The target is CymR, an HTH-type transcriptional regulator from Clostridium.

Target sequence: MNISQESDYALRAIRAMYNFGVENKIEARIISEKEHIPIRFLFKILRKLCAENIIESFRGVNGGYMLKAPLEKLTLKDIIEAIEGPISINKCTKDKNLCEICLSGCSLYYEMKKVENEILNILSRKSLKEILDSSIDGINFF

Starting minibinder sequence: SAIAKYAGEFSERELELAVEGLEHAALGQPQTPEQRAAAQRVQNRYGVTAEDYSDAAFSYLDNVRVEEMSNEEIYQAFREVLAEVMARKAQ

Predicted starting complex, target first:
Amino acid sequence: MNISQESDYALRAIRAMYNFGVENKIEARIISEKEHIPIRFLFKILRKLCAENIIESFRGVNGGYMLKAPLEKLTLKDIIEAIEGPISINKCTKDKNLCEICLSGCSLYYEMKKVENEILNILSRKSLKEILDSSIDGINFF
Amino acid sequence: SAIAKYAGEFSERELELAVEGLEHAALGQPQTPEQRAAAQRVQNRYGVTAEDYSDAAFSYLDNVRVEEMSNEEIYQAFREVLAEVMARKAQ
């Protein structure tokens, strides 16, 4: 699973909706153009975000997409997991039964699980509102 | 459907590659050789530009409830969008 490209596009789509106005519907074309997301990726991202109730779709002439979940309560972890599923750093932490050697005193498993938990904690530390509010017009710190 | 009109000329796979090629061209993104060839064939035969397809594709996307569609339904829908643009340009 490549956590960088599809998840990156999903975060960019959320940024476009934030910049357009959280109370406004934004057309898919505007999201694609502003954030350079191919339409095939964008439709997959929009479907997953709708399925997780992060955004809502609207049909018709005045249709488009709008944020549904409050940005104050969304984190990087929420978006990444909406796109890619539960985060795991290797086979052992994903499913203990996938570990070919799982013995009493498996220090590799426990150490990798600690690392995984710290990654999840970091990804949940800031809300998307905090992250996006820190951006300056015309200057992107990421 | 508009796809049926072109089934003797373009396979389903070839239309899919053309859709992918036109998407990437619209954004200035790299294309595979297969995508480029399929997109060029549609453009040469019917005069369909990346912008022609992009306009129709985004209009379609803004008129559907994406959460109600499977991946296959969406891929089929975008192939249909391309075929409709081809038919429009042929007039």
């Amino acid at each position: 699973m490549n956590i960088s490209q599809e998840s990156d596009y999903a975060l960019r789509a959320i940024r476009a909706m934030y910049n357009f106005g959280v109370e406004n519907k934004i057309e898919a074309r505007i999201i694609s153009e502003k954030e350079h997301i191919p339409i095939r990726f964008l439709f997959k991202i929009l479907r997953k975000l709708c399925a997780e109730n992060i955004i809502e779709s609207f049909r018709g002439v005045n249709g488009g997409y709008m944020l549904k979940a409050p940005l104050e309560k969304l984190t990087l972890k929420d978006i990444i997991e909406a796109i890619e599923g539960p985060i795991s750093i290797n086979k052992c932490t994903k499913d203990k039964n996938l570990c070919e050697i799982c013995l009493s005193g498996c220090s590799l498993y426990y150490e990798m699980k600690k690392v995984e938990n710290e990654i999840l904690n970091i990804l949940s530390r800031k809300s998307l509102k905090e992250i996006l509010d820190s951006s300056i017009d015309g200057i992107n710190f990421f | 459907s508009a796809i049926a009109k072109y089934a003797g000329e373009f396979s389903e796979r070839e239309l899919e590659l053309a859709v992918e090629g036109l998407e990437h061209a619209a954004l200035g993104q790299p294309q595979t050789p297969e995508q480029r060839a399929a997109a060029q064939r549609v453009q040469n035969r019917y005069g369909v530009t990346a912008e022609d397809y992009s306009d129709a594709a985004f209009s379609y996307l803004d008129n559907v409830r994406v959460e109600e569609m499977s991946n296959e339904e969406i891929y089929q829908a975008f192939r249909e969008v391309l075929a409709e643009v081809m038919a429009r340009k042929a007039q």

Every structure and outcome here is a computed prediction, and none rests on a laboratory measurement.

The first design, H24->W, is a poorer predicted binder than the starting sequence, which serves as the reference until something beats it. H24, in the binder's second helix, has no consistent contact with CymR. With tryptophan there, the binder cannot be placed reliably on the target. The larger ring may not fit, but no contacts are available to confirm that.

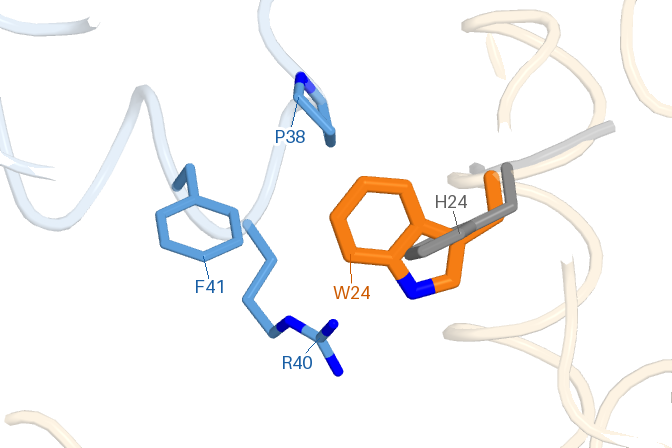
H24->W laid onto the reference's pose, with the old side chain in gray, the new one in orange, and target residues P38, R40 and F41 in blue. These views use one predicted model apiece and draw its polar contacts as dashes; only those that persist from model to model count as bonds in the text.

A57->W, in the binder's fourth helix, is also predicted to weaken binding. The alanine only grazes the target's I39, and the tryptophan version yields no trustworthy complex. A space that suits a methyl group is probably too tight for two fused rings.

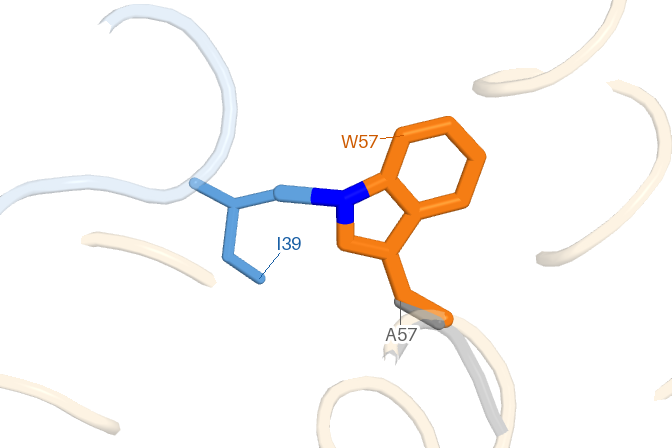
A57->W beside the target's I39.

N71->D, in the fifth helix, is predicted to strengthen binding greatly. The asparagine's hydrogen bond to the target's R47 becomes a salt bridge. Aspartate has nearly the same shape but carries a negative charge, which likely makes it a better partner for arginine. Elsewhere, binder Y60 comes to rest against target F43, and binder Y75 stops packing against target R40. This design becomes the reference.

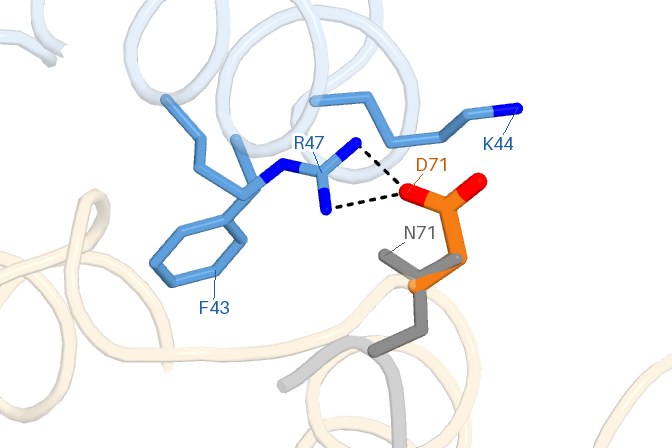
N71->D with target residues F43, K44 and R47.

F58->P makes a far poorer predicted binder. From the fourth helix, the phenylalanine lies across the target's A28, R29, S32 and I39, whereas the proline version has no dependable docking position. Proline both removes that broad ring and tends to disrupt a helix, so either effect could be responsible.

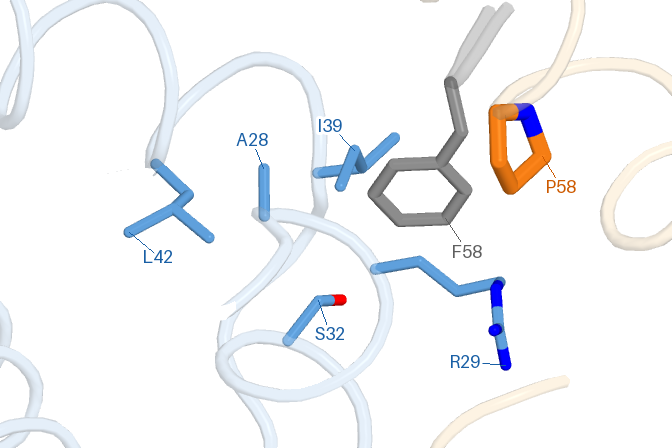
F58->P among the target's A28, R29, S32, I39 and L42.

With S54->G, binding is predicted to weaken. Serine and glycine alike only brush the target's R29 and I39. Farther away, binder E16 and D71 gain salt bridges to target R40 and K44, respectively, while binder E67 loses its hydrogen bond to target S57 and binder I74 loses touch with target R47. This mixed exchange does not explain the result, though flexible glycine may destabilize the fourth helix.

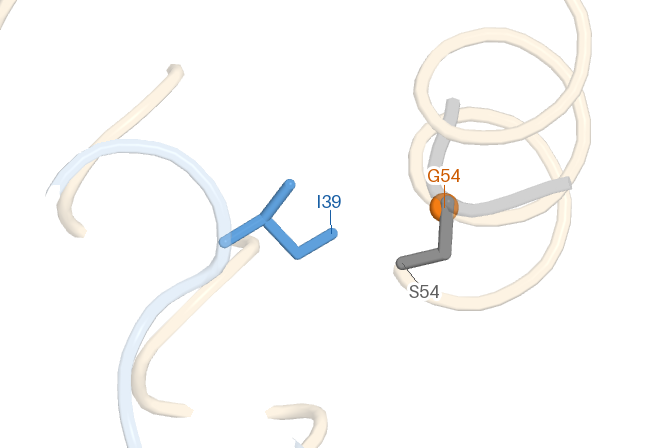
S54->G near the target's I39.

A57->I leaves predicted binding about the same. In the current reference the alanine rests against the target's I39, and isoleucine reaches F43 as well. That extra hydrophobic contact may be offset by two losses: binder L61 leaves target A28, and binder Y75 drops its hydrogen bond to target K44. There seems to be room for a medium side chain here, but the reference keeps alanine.

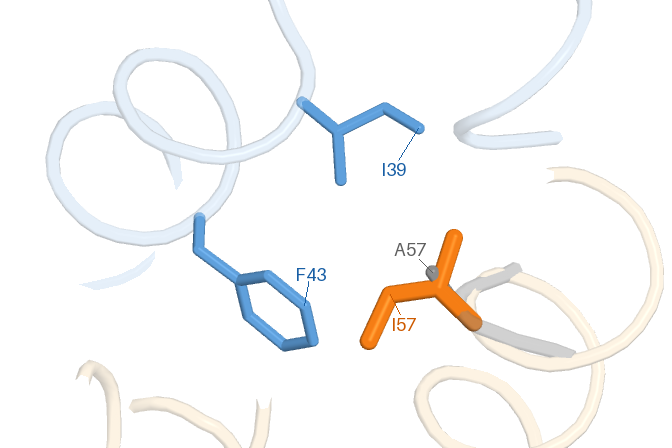
A57->I with the target's I39 and F43.

The design carrying Q29->R is a poorer predicted binder. The glutamine, in a binder loop, hydrogen-bonds to the backbone of target H36. Arginine trades that for a hydrogen bond to target Y9 and packing against P38, while binder Y75 regains contact with target R40. The contacts alone give no clear reason for the decline, although added positive charge may be unwelcome near such an arginine-rich surface.

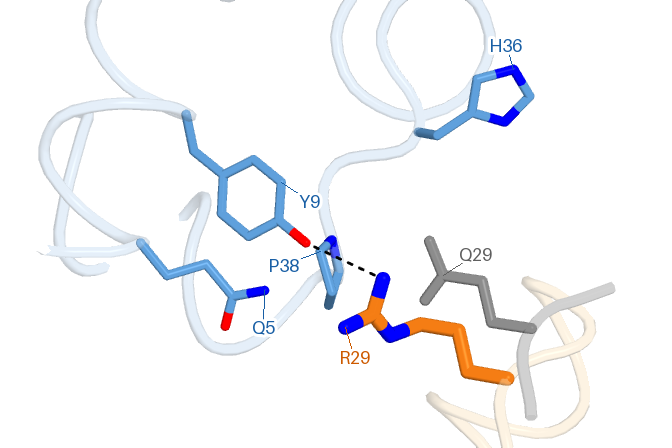
Q29->R with target residues Q5, Y9, H36 and P38.

F78->L gives a far better predicted binder. The phenylalanine, in the fifth helix, touches the target's I39, R40 and F43, and leucine keeps only the latter two. Meanwhile, binder E23 gains a hydrogen bond to the backbone of target I39 and binder D71 settles against target K44, though binder I74 loses contact with target R47. A smaller hydrophobic side chain plausibly lets the surrounding interface fit together better. The reference now carries both D71 and L78.

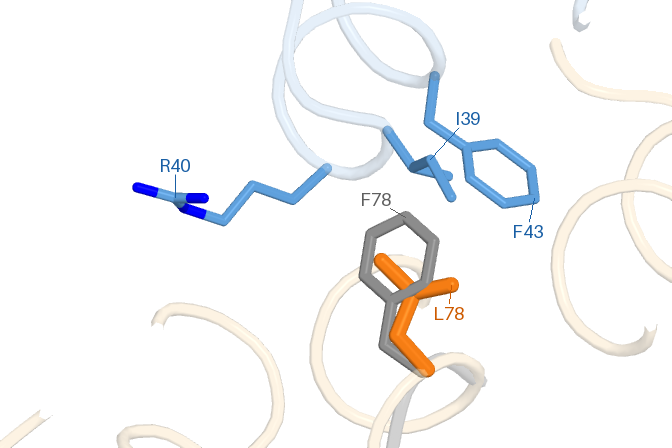
F78->L alongside the target's I39, R40 and F43.

Predicted binding hardly moves with E23->D. This second-helix glutamate hydrogen-bonds to the backbone of target I39 and R40 and forms a salt bridge with R40, and the shorter aspartate preserves all of that. Its packing shifts from the target's I39 and R40 to P38 and I39, and binder V66 loses contact with target R47, apparently at little cost.

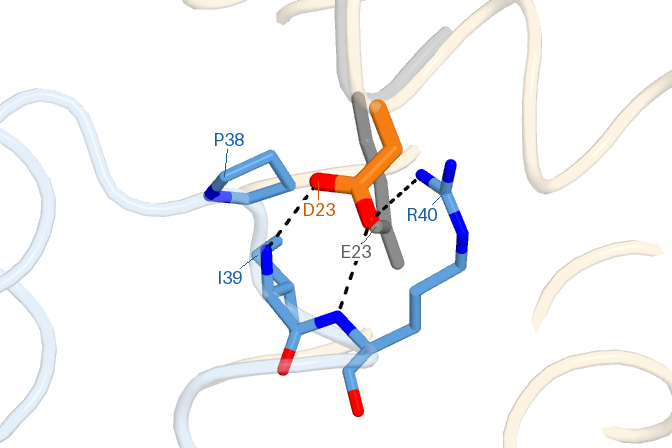
E23->D facing target residues P38, I39 and R40.

Q29->A is neither a better nor a poorer predicted binder. Alanine gives up the glutamine's hydrogen bond to the backbone of target H36 and its packing against P38, while binder L78 picks up target I39. Either the glutamine's contacts contribute little or the new packing compensates. This also suggests that the lost hydrogen bond was not the main trouble with arginine here.

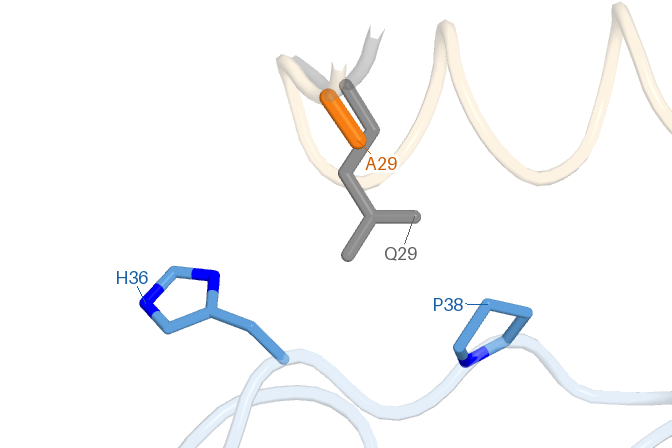
Q29->A next to the target's H36 and P38.

L78->Q is predicted to weaken binding. Glutamine still lies against the target's R40 and F43, but it brings a polar amide to a place where leucine offers only hydrocarbon, and shielding that amide from water is likely costly. Binder E23 also loses its hydrogen bond to the backbone of target I39, and binder I74 parts from target K44.

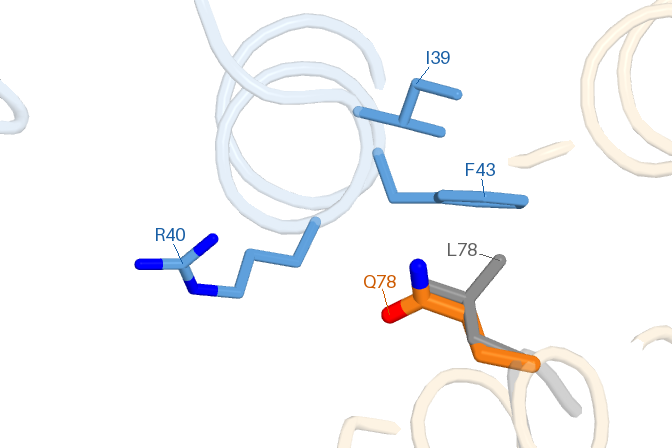
L78->Q with target residues I39, R40 and F43.

F58->D is predicted to weaken binding sharply. The ring that covers the target's A28, R29, S32 and I39 gives way to a short, charged side chain, and no reliable complex emerges. Since both aspartate and proline fare badly here, the loss of a large hydrophobic surface is the simplest shared explanation.

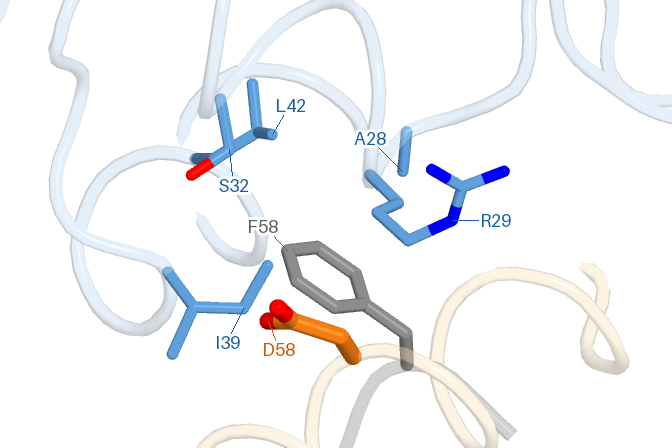
F58->D with the target's A28, R29, S32, I39 and L42.

E20->Q makes no appreciable difference to predicted binding. In the reference, this second-helix glutamate leans on the target's R40 without forming a salt bridge, and the similarly shaped glutamine does the same. The charge therefore seems dispensable. A new salt bridge between binder E67 and target R59 brings no net gain, and E20 stays.

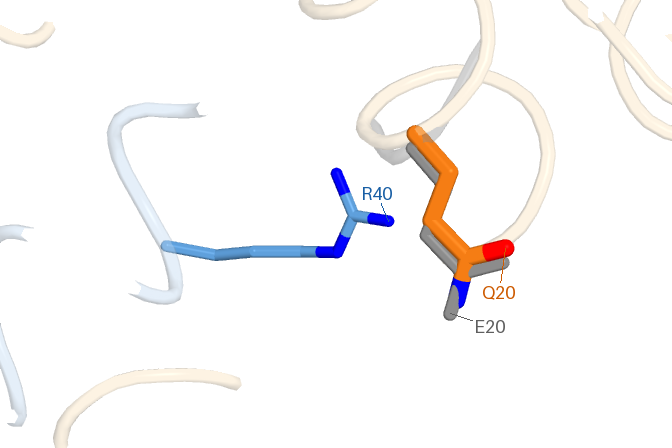
E20->Q beside the target's R40.

The E23->Q design is also on a par with the reference as a predicted binder. Glutamine keeps the packing and the backbone hydrogen bonds with target I39 and R40, and replaces the salt bridge to R40 with a hydrogen bond. Taken with the aspartate result, this suggests that hydrogen bonding to the target's backbone matters more here than charge does.

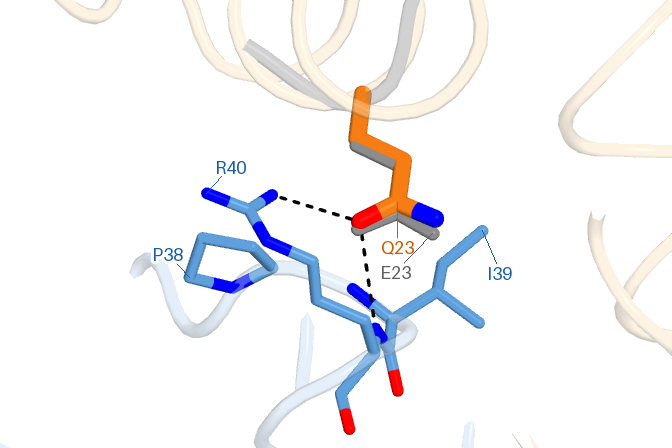
E23->Q with the target's P38, I39 and R40.

Y53->T produces a much poorer predicted binder. The tyrosine makes only glancing contact with the target's I39, and threonine makes no lasting contact at all, a difference too small to explain so large a drop. The tyrosine may support the binder's own fold, or the beta-branched threonine may sit badly in the fourth helix.

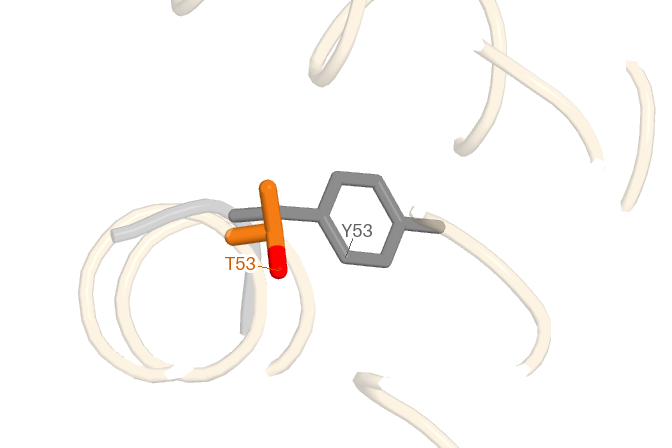
Y53->T with the old binder laid onto the new pose and no target residue close enough to draw.

A57->W, now made in the reference that carries D71 and L78, is predicted to weaken binding severely. Alanine nestles against the target's I39, while tryptophan again leaves the binder's placement uncertain. Because isoleucine is tolerated, the likely problem is an upper limit on size.

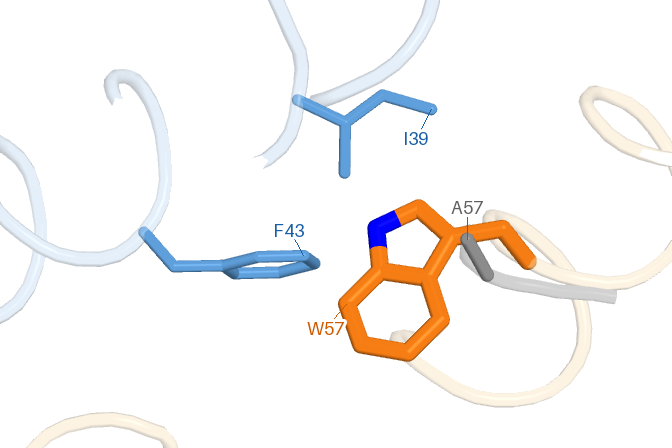
A57->W near target residues I39 and F43.

Together, Q29->L + L61->F are predicted to strengthen binding. In the binder's loop, leucine gives up the hydrogen bond to target H36 but stays against P38, whose nonpolar ring suits it. In the fourth helix, phenylalanine loses the contact with target A28 and keeps the one with F43, pairing two aromatic side chains. Binder L78 also gains contact with target I39. Neither change is tested alone, so the credit cannot be divided, and both enter the reference.

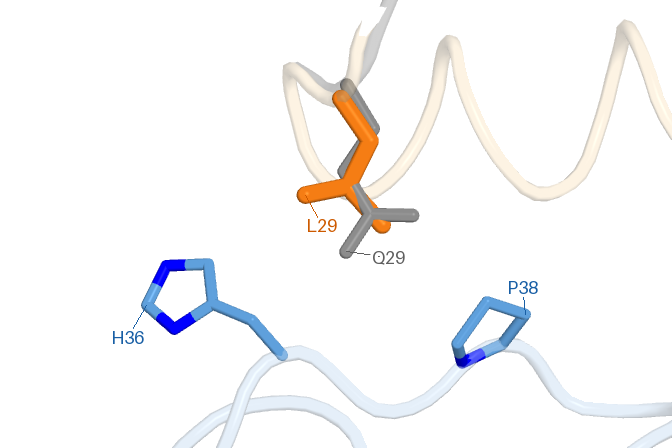
The Q29->L change with the target's H36 and P38.

L78->W is a poorer predicted binder than this reference. Here leucine touches the target's I39 and R40, whereas tryptophan touches only R40. The backbone of binder L27 gains a hydrogen bond to target H36, but binder H24 and V66 lose their packing against target P38 and Y65, respectively, and binder Y75 loses its hydrogen bond to target K44. As with phenylalanine, a bulky ring at this position seems to disturb the fit around it.

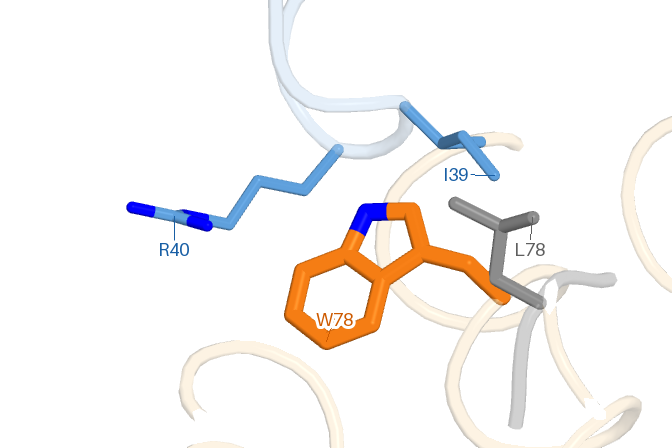
L78->W beside target residues I39 and R40.

The best design overall carries Q29->L + L61->F + N71->D + F78->L and is a far better predicted binder than the start, with a confidently modelled interface.

Its sequence: SAIAKYAGEFSERELELAVEGLEHAALGLPQTPEQRAAAQRVQNRYGVTAEDYSDAAFSYFDNVRVEEMSDEEIYQALREVLAEVMARKAQ

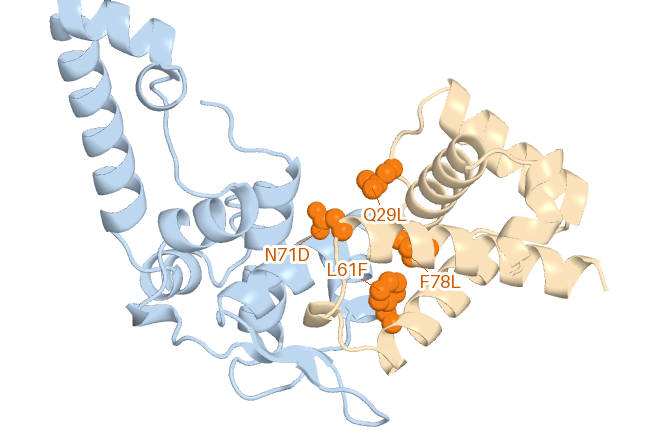
The whole final complex, with the target in pale blue, the binder in pale orange and the side chains that differ from the start as orange spheres.

For CymR, the predictions favor a binder that covers the hydrophobic patch formed by the target's P38, I39 and F43 and offers acidic or polar partners to the basic residues around it. On the binder, that means a broad hydrophobic side chain such as phenylalanine at 58, a medium aliphatic one such as leucine at 78, and aspartate at 71, which in the final model forms salt bridges with target K44 and R47. Binder position 23 hydrogen-bonds to the target's backbone at I39 and R40, a job that glutamate, aspartate and glutamine do about equally well. Leucine at binder position 29 and phenylalanine at 61 are favored as a pair, and the binder's Y53 is worth keeping despite its slight contact.

The predictions argue against tryptophan at binder positions 24, 57 and 78, phenylalanine or glutamine at 78, and arginine at 29. Along the fourth helix, they also disfavor threonine at 53, glycine at 54, and proline or aspartate at 58.